Mutations in a nanobody designed against a HutD-family protein

The target was a HutD-family protein from Alphaproteobacteria, possibly a single domain of it: MQIFRYADRSPMPWKNGQGTTTEIAAAPAGAGLEDFDWRLSIARMEADAPFSAFPGILRTLSVIEGSGLTLAVEGERPVTLDQDSAPHRFAADRPAEGRLLDGPVSNLNIMTRRTSCTHMMRRVRFQGELQVSVTGTLLVLCHTGGIGIGGASLGPLDCALIEDTEKAALHCSAASTVFLIDIFRD

The starting binder was a nanobody (VHH), numbered sequentially along its chain, as was the target: DVQLVESGGGLVQPGGSLRLSCAASGRTFSTYAMGWFRQAPGKEREFVVAISRSGGTADAVSLEGRFTISRDNAKNTVYLQINSLRPEDTAVYYCASSKRDFDVVDDNGGFADYWGQGTLVTVSS

Predicted complex (target, then binder):
Amino acid sequence: MQIFRYADRSPMPWKNGQGTTTEIAAAPAGAGLEDFDWRLSIARMEADAPFSAFPGILRTLSVIEGSGLTLAVEGERPVTLDQDSAPHRFAADRPAEGRLLDGPVSNLNIMTRRTSCTHMMRRVRFQGELQVSVTGTLLVLCHTGGIGIGGASLGPLDCALIEDTEKAALHCSAASTVFLIDIFRD
Amino acid sequence: DVQLVESGGGLVQPGGSLRLSCAASGRTFSTYAMGWFRQAPGKEREFVVAISRSGGTADAVSLEGRFTISRDNAKNTVYLQINSLRPEDTAVYYCASSKRDFDVVDDNGGFADYWGQGTLVTVSS
């Protein structure tokens, strides 16, 4: 199990100055934006902006901070997403733009290269114990509250990477929200 | 064999409430994690709520806390309370059980060892 702490991250400013992106984790090791198999990141949008296109990439986006945005992907109906919305899956190789509803937005993104793997992202609130099946790579990201896993504690925006096991046990004493991101080969 | 039979579905107006029941046959109900999933027309089955054997619960954040699970081990029954019903809650609701594991990631049947046949909830004005 690997732990990626919020305190250890450095945001990367966009060229246009309208936001930042922070990488949480990616594979394979040393991969850049052109050759990752999968990438988990947080984008902070300060203004309405087009989304970068990523050939061959499937993307899922969840709003984690702010009032939300309207996402317009070419060939799909526009959707309005906020912190209570389900994670939204879309083809990252189509033109897309985000329009902020009211002020800056932070969003969590999982991207997978279709030729290598796919993903499922879920946002779950729980209290007590939660058992999760692991069929490939599981990313566990704490959104609110605090989560125990494998003897470690995750605070907000801390992430655990789990693989080479069939199950993971999570626990919390107070209601907490978590992103469960399953990455698997077809 | 364990059998799960859902009941309590029907036609409801927006803003209403509904309680679904899932009766389980079998000797080991208290050792199972129990959950509810739903499938709306033309959509994939999705996770709604679950309860562990120790009473811990999990629910999908997108459902805004409107769905509450409870269990009665003496009656071998799990319940789903649905409040503030909306038209988008129209779906077939499935009860599910797992011997030791609760898996929110597999919406095509990998979560549960046993599934009910489903009960239809229709929300219309």

All structures and binding effects described here came from computation rather than measurement.

1. With Val104 to Glu and Val105 to Gln in place in CDR3, the binder was predicted to bind less well than the starting design. Neither sequence could be placed on the target with confidence, so no contacts could explain the difference or apportion it between the mutations. The starting design remained the running best.

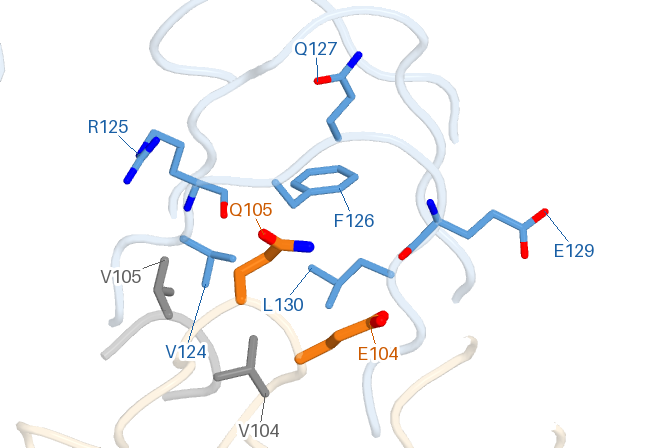
Val104 to Glu and Val105 to Gln near target Val124 to Gln127, Glu129 and Leu130, with the old binder laid onto the new pose (in all close-ups, old side chains are gray, new ones orange and target residues blue). Only one of the repeated predictions is pictured each time, with dashes for its possible hydrogen bonds; the text counts only contacts that most of the models share.

2. The predicted outcome for Asp106 to Asn in CDR3, relative to the running best, was a large gain. The binder now adopted a defined pose, although Asn106 itself only grazed target Arg122. So light a contact did not explain the gain. Removing a negative charge from this acidic loop, while keeping the side chain's shape, may have favored a conformation able to dock. This variant became the running best.

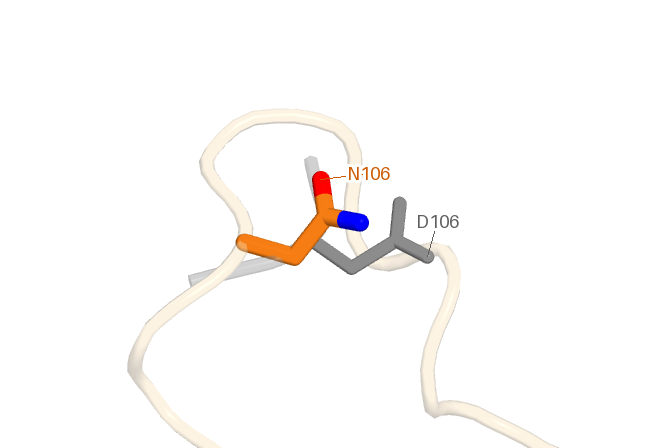
Asp106 to Asn, with no target residue near enough to be drawn.

3. Predicted affinity following Asp59 to Glu in CDR2 and Arg100 to Tyr in CDR3 turned out lower. Glu59 kept the aspartate's backbone hydrogen bond and salt bridge with target Arg125, but not its packing against that residue. Arg100 had brushed target Gln131, whereas Tyr100 brushed Lys167, and binder Asp101 gained packing on Gln131. The loss could not be assigned to either mutation, and the pair was dropped.

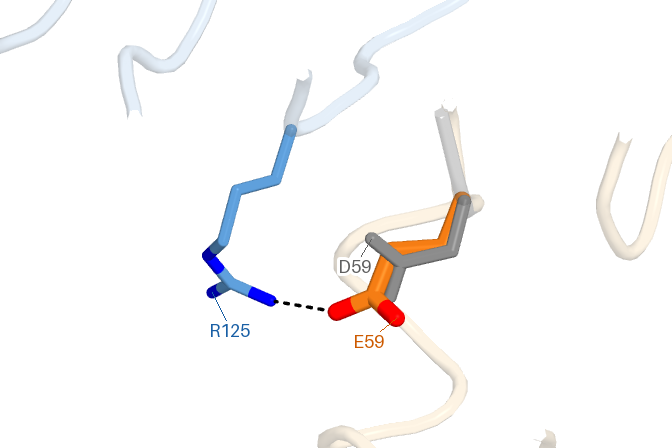
Asp59 to Glu beside target Arg125.

4. According to the model, Ser54 to Asp in CDR2 probably lowered affinity. The serine had lightly touched target Glu129, and the aspartate put a negative charge close to that acidic side chain. Repulsion was the likely cause, outweighing new packing of binder Asp101 on target Gln131. Ser54 was retained.

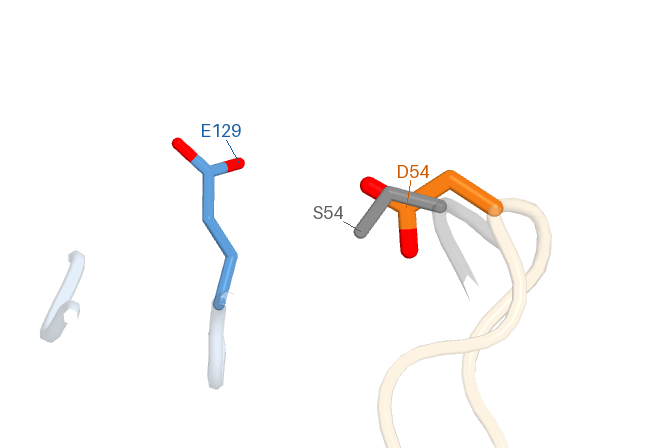
Ser54 to Asp beside target Glu129.

5. With Ser52 to Arg in place in CDR2, the binder was expected to bind far less well. Ser52 had been in marginal contact with target Glu129, and the variant had no reliable pose. Although arginine could in principle pair with glutamate, the result suggested that this position needed the small size or conformational freedom of serine, which was kept.

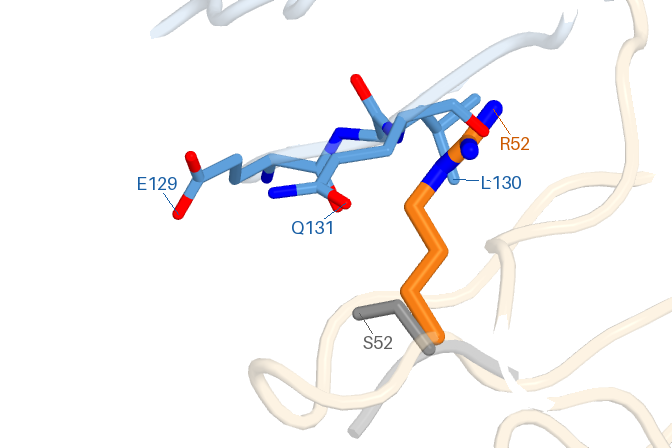
Ser52 to Arg near target Glu129, Leu130 and Gln131, with the variant laid onto the earlier design's pose.

6. The computed outcome for Val105 to Phe in CDR3 was essentially neutral. Val105 had packed against target Leu180, whereas Phe105 made a backbone hydrogen bond to target Arg122. One interaction appeared to have been traded for another, so a larger hydrophobic residue was tolerated without benefit. The running best was unchanged.

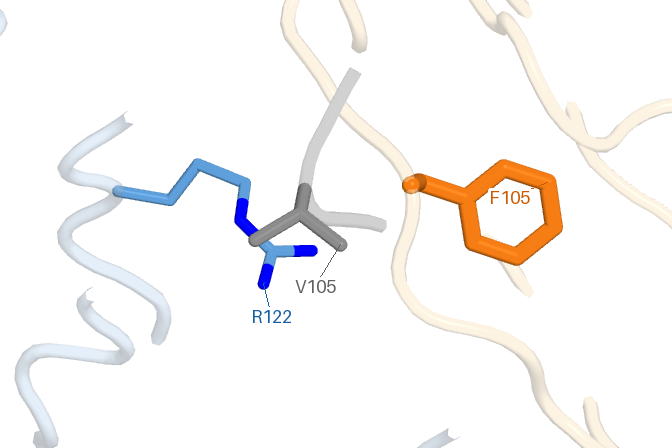
Val105 to Phe near target Arg122, with the old binder laid onto the new pose.

7. Modelled affinity after Asp103 to Glu in CDR3 was lower. Asp103 had hydrogen-bonded to target Ser133 and packed against it, while Glu103 only skimmed Gln131, Val132 and Ser133. Because the charge was the same, the extra methylene group had probably carried the carboxylate out of hydrogen-bonding position. Asp103 was retained.

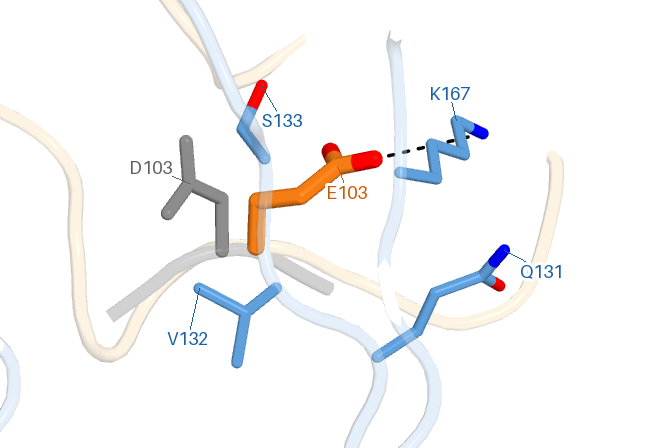
Asp103 to Glu near target Gln131, Val132, Ser133 and Lys167.

8. In the model, Asp101 to Phe in CDR3 sharply lowered affinity. The aspartate had packed against target Lys167 and formed a salt bridge with it, and the phenylalanine variant could not be docked with confidence. An aromatic ring cannot replace that charge pair, which seemed to help anchor the loop. The mutation was discarded.

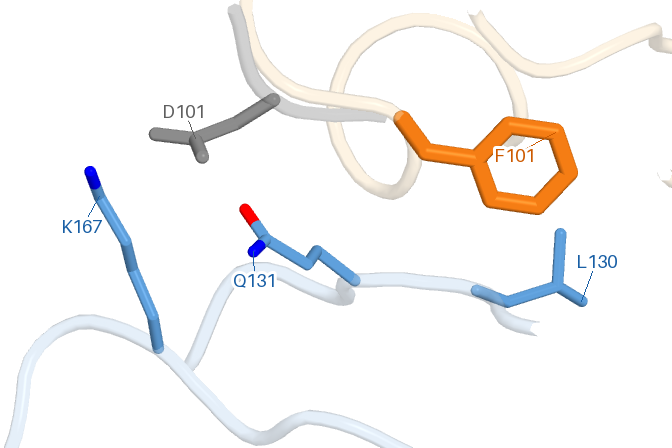
Asp101 to Phe near target Leu130, Gln131 and Lys167, with the variant laid onto the earlier design's pose.

9. With Asp107 to Thr in place in CDR3, the binder was predicted to bind about as well as the running best. A salt bridge to target Arg122 gave way to slight contacts with Met120 and Arg122. This salt bridge therefore appeared dispensable, perhaps because exposed charge pairs gain little over interacting with water. The running best stayed as it was.

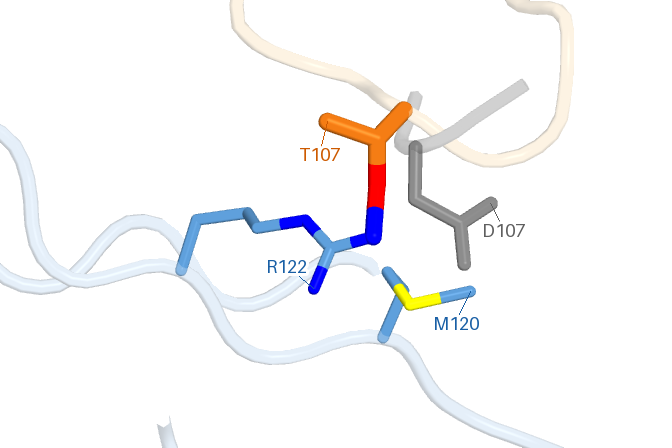
Asp107 to Thr near target Met120 and Arg122.

10. The predicted result of Val104 to Trp in CDR3 was a loss. Valine had lightly touched target Arg122, Val124 and Leu180, whereas tryptophan made no consistent contact with the target. The large indole ring probably did not fit where the compact valine had sat, so its extra hydrophobic surface went unused. Val104 was kept.

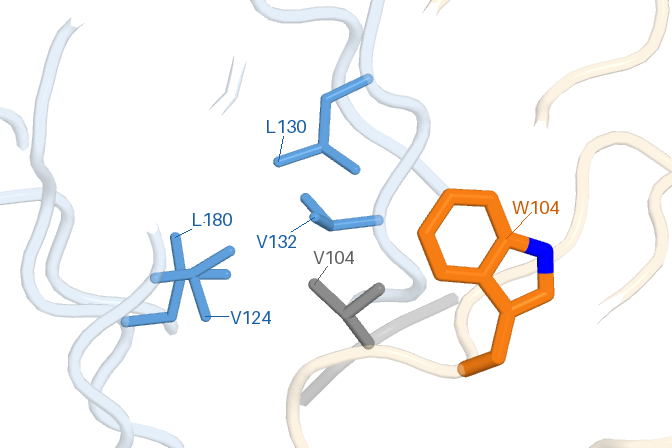
Val104 to Trp near target Val124, Leu130, Val132 and Leu180.

11. Computed affinity following Ser52 to Pro in CDR2 was much lower. The serine's light contact with target Glu129 was replaced by no dependable pose at all, as with arginine. Proline restricts the backbone and lacks both an amide hydrogen and a hydroxyl group, so modest size alone did not seem sufficient here. Ser52 again remained.

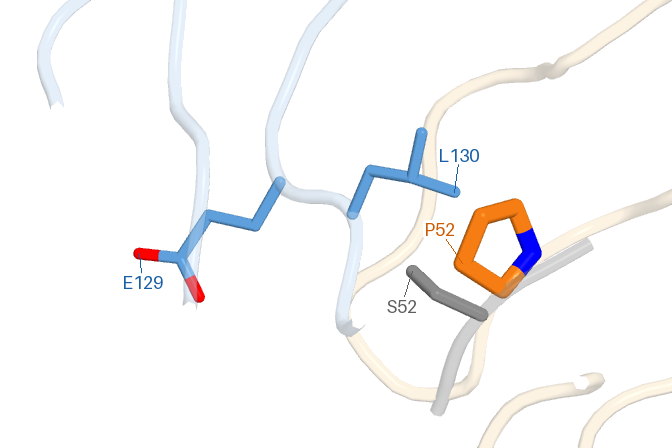
Ser52 to Pro near target Glu129 and Leu130.

12. Val104 to Pro together with Asn106 to Tyr, both in CDR3, greatly reduced affinity according to the model. Val104 had grazed target Arg122, Val124 and Leu180, and Asn106 had grazed Arg122, but the variant had no well-defined binding mode. A stiffened backbone, an added bulky ring or both could have disturbed the loop. Neither mutation was carried forward.

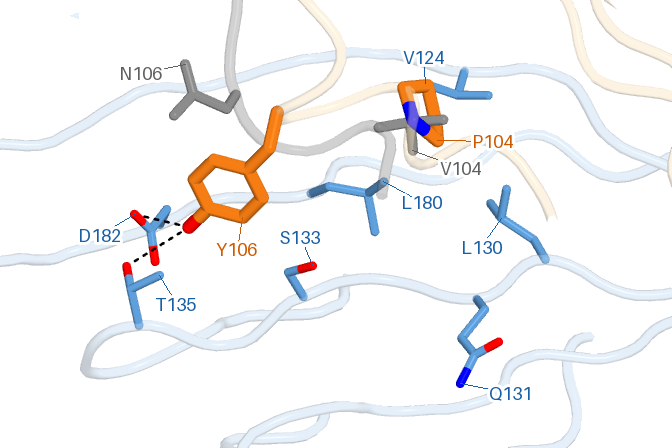
Val104 to Pro and Asn106 to Tyr near target Val124, Leu130, Gln131, Ser133, Thr135, Leu180 and Asp182.

13. With Phe102 to Tyr in place in CDR3, the binder was expected to bind better. Phe102 had made only glancing contact with target Leu130, Gln131 and Ser133. Tyr102 packed against Ser133, Glu166 and Lys167 and hydrogen-bonded to the Glu166 backbone, while binder Asp103 gained packing on target Leu130 and a backbone hydrogen bond with Gln131. The added hydroxyl plausibly secured the ring against this polar patch. This variant became the running best.

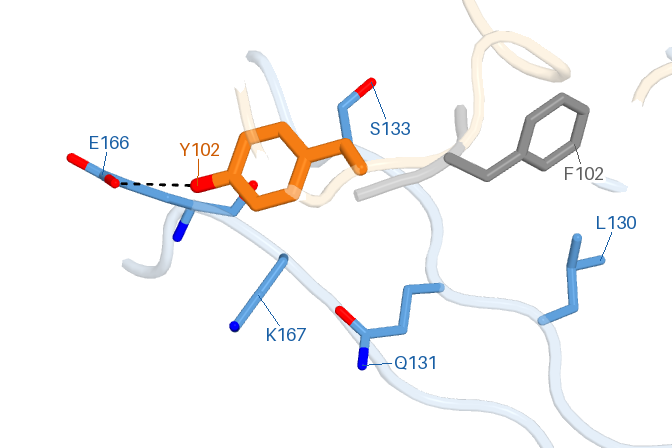
Phe102 to Tyr near target Leu130, Gln131, Ser133, Glu166 and Lys167.

14. The modelled outcome for Asp59 to Glu in CDR2 combined with Asp107 to Thr in CDR3 was a large gain. Glu59 kept the backbone hydrogen bond and salt bridge with target Arg125 and added packing against it. Asp107 had by now only brushed target Arg122, whereas Thr107 made a backbone hydrogen bond to it and packed on Leu180, a nonpolar surface suited to threonine's methyl group. Elsewhere, binder Ser52 gained a hydrogen bond to the target Glu129 backbone and packing on Leu130, and binder Val104 packed on Gln131. Tyr102 lost its packing on target Ser133, and Asp103 lost its contacts with Leu130 and Gln131. Since Glu59 had been part of a loss (variant 3) and Thr107 alone had been neutral (variant 9), the gain may have depended on their pairing or on Tyr102. Both were carried into the new running best.

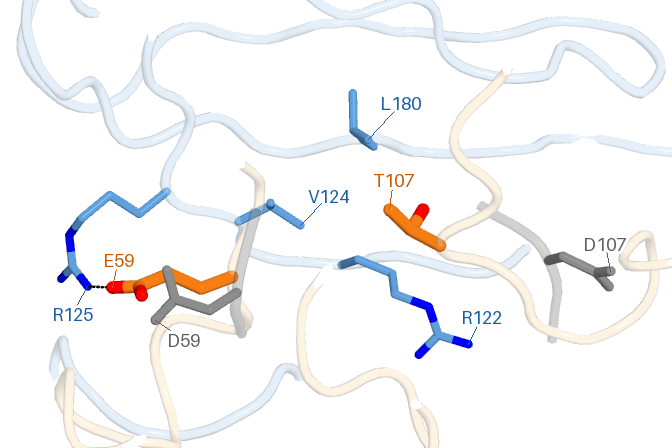
Asp59 to Glu and Asp107 to Thr with target Arg122, Val124, Arg125 and Leu180.

15. Predicted affinity after Val104 to Asp in CDR3 turned out far lower. Val104 had packed against target Gln131, Val132, Ser133 and Lys167, and Asp104 offered only a hydrogen bond to Ser133. In CDR2, Ser52 lost its contacts with target Glu129 and Leu130, and Thr57 lost its backbone hydrogen bond with Gln127. Together with the tryptophan result, this suggested a site suited to a compact nonpolar side chain. Val104 was retained.

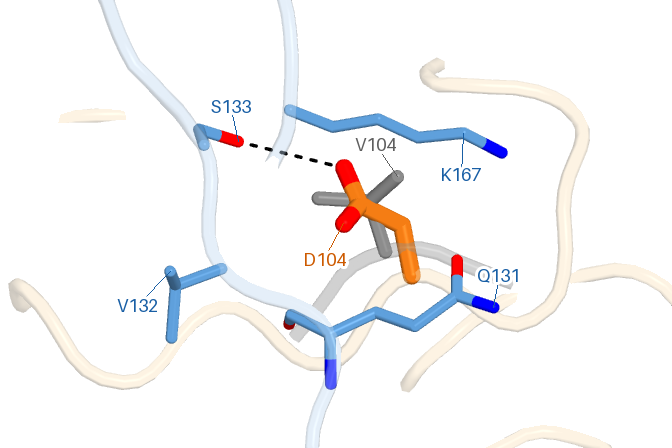
Val104 to Asp near target Gln131, Val132, Ser133 and Lys167.

16. The model indicated that Asn108 to Arg in CDR3 probably lowered affinity by a wide margin. Asn108 had packed on target Met120, whereas Arg108 packed on Phe184 and formed a salt bridge with Asp186. Binder Val105 gained a backbone hydrogen bond to target Arg122, but Ser52 lost its hold on Glu129 and Leu130, and Val104 no longer packed on Gln131. Reaching the new partners seemed to have pulled the binder away from more valuable contacts. The mutation was dropped.

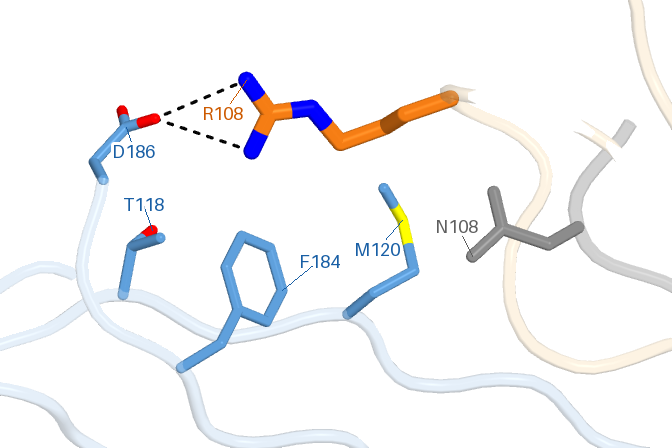
Asn108 to Arg near target Thr118, Met120, Phe184 and Asp186, with the old binder laid onto the new pose.

17. With Val105 to Ser in place in CDR3, the binder was predicted to bind far less well. Val105 had packed on target Leu130 and made backbone hydrogen bonds with Gln131 and Ser133. The pose shifted, leaving Ser105 in only faint contact with Val132 and Asp182. Binder Asp103 gained packing on target Val132 and hydrogen bonds to Ser133, but the Ser52 contacts and the Asp101 salt bridge with target Lys167 disappeared. As phenylalanine had been tolerated earlier, this position probably needed a hydrophobic side chain to hold the loop in place. Val105 was kept.

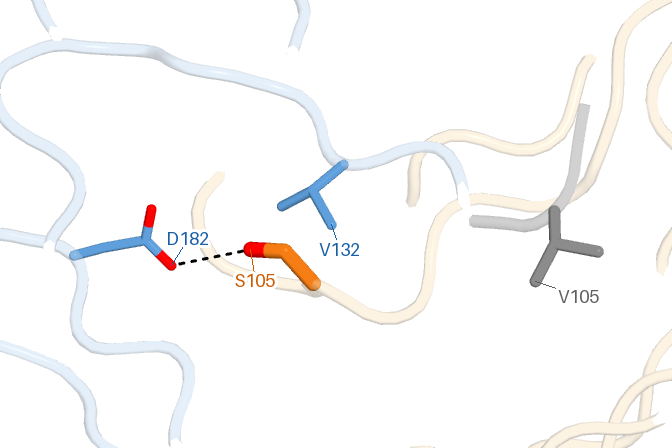
Val105 to Ser near target Val132 and Asp182, with the old binder laid onto the new pose.

The best design overall was variant 14, which carried Asp59 to Glu, Phe102 to Tyr, Asp106 to Asn and Asp107 to Thr. It had a confidently modelled interface and was predicted to bind far better than the starting design.

Its sequence was: DVQLVESGGGLVQPGGSLRLSCAASGRTFSTYAMGWFRQAPGKEREFVVAISRSGGTAEAVSLEGRFTISRDNAKNTVYLQINSLRPEDTAVYYCASSKRDYDVVNTNGGFADYWGQGTLVTVSS

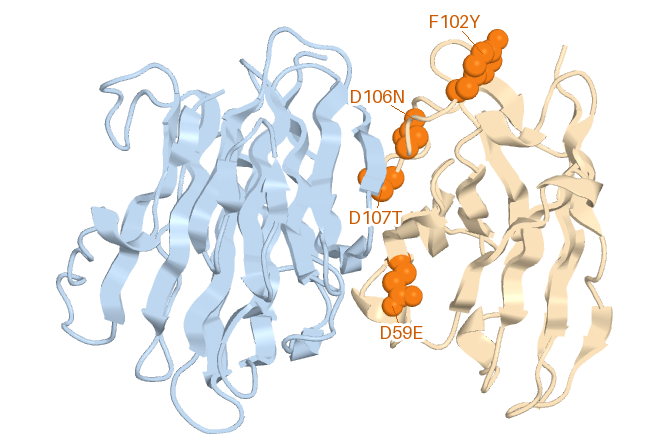
The final complex, with the target in pale blue, the binder in pale orange and the side chains that differ from the start as orange spheres.

Overall, the predictions favored a binder that paired its backbone with the target's strands. Framework Val61 and CDR2 Glu59 and Thr57 did so with target Arg123, Arg125 and Gln127, respectively, and CDR3 Val105 did so with Gln131 and Ser133. Binder Phe47, Ala58, Ser62 and Phe111, none of which was varied, added packing on target Val124, Phe126, Ala86 and Thr135, respectively.

Among binder side chains, the predictions favored acids at 59 and 101, facing target Arg125 and Lys167, and small serines at 52 and 54, hydrogen-bonded to the Glu129 backbone. In CDR3 they favored tyrosine over phenylalanine at 102, aspartate over glutamate at 103, a compact nonpolar residue at 104 and a hydrophobic one at 105. Neutral residues were preferred at 106 to 108: asparagine at 106, threonine at 107 against target Leu180 (in combination with Glu59) and asparagine at 108 against Met120.

The predictions disfavored a negative charge beside target Glu129, arginine or proline at binder position 52, loss of the acid at 101, bulk or charge at 104 and a small polar residue at 105. They also argued against adding a salt bridge, as with Arg108, at the expense of contacts along target Glu129 to Gln131.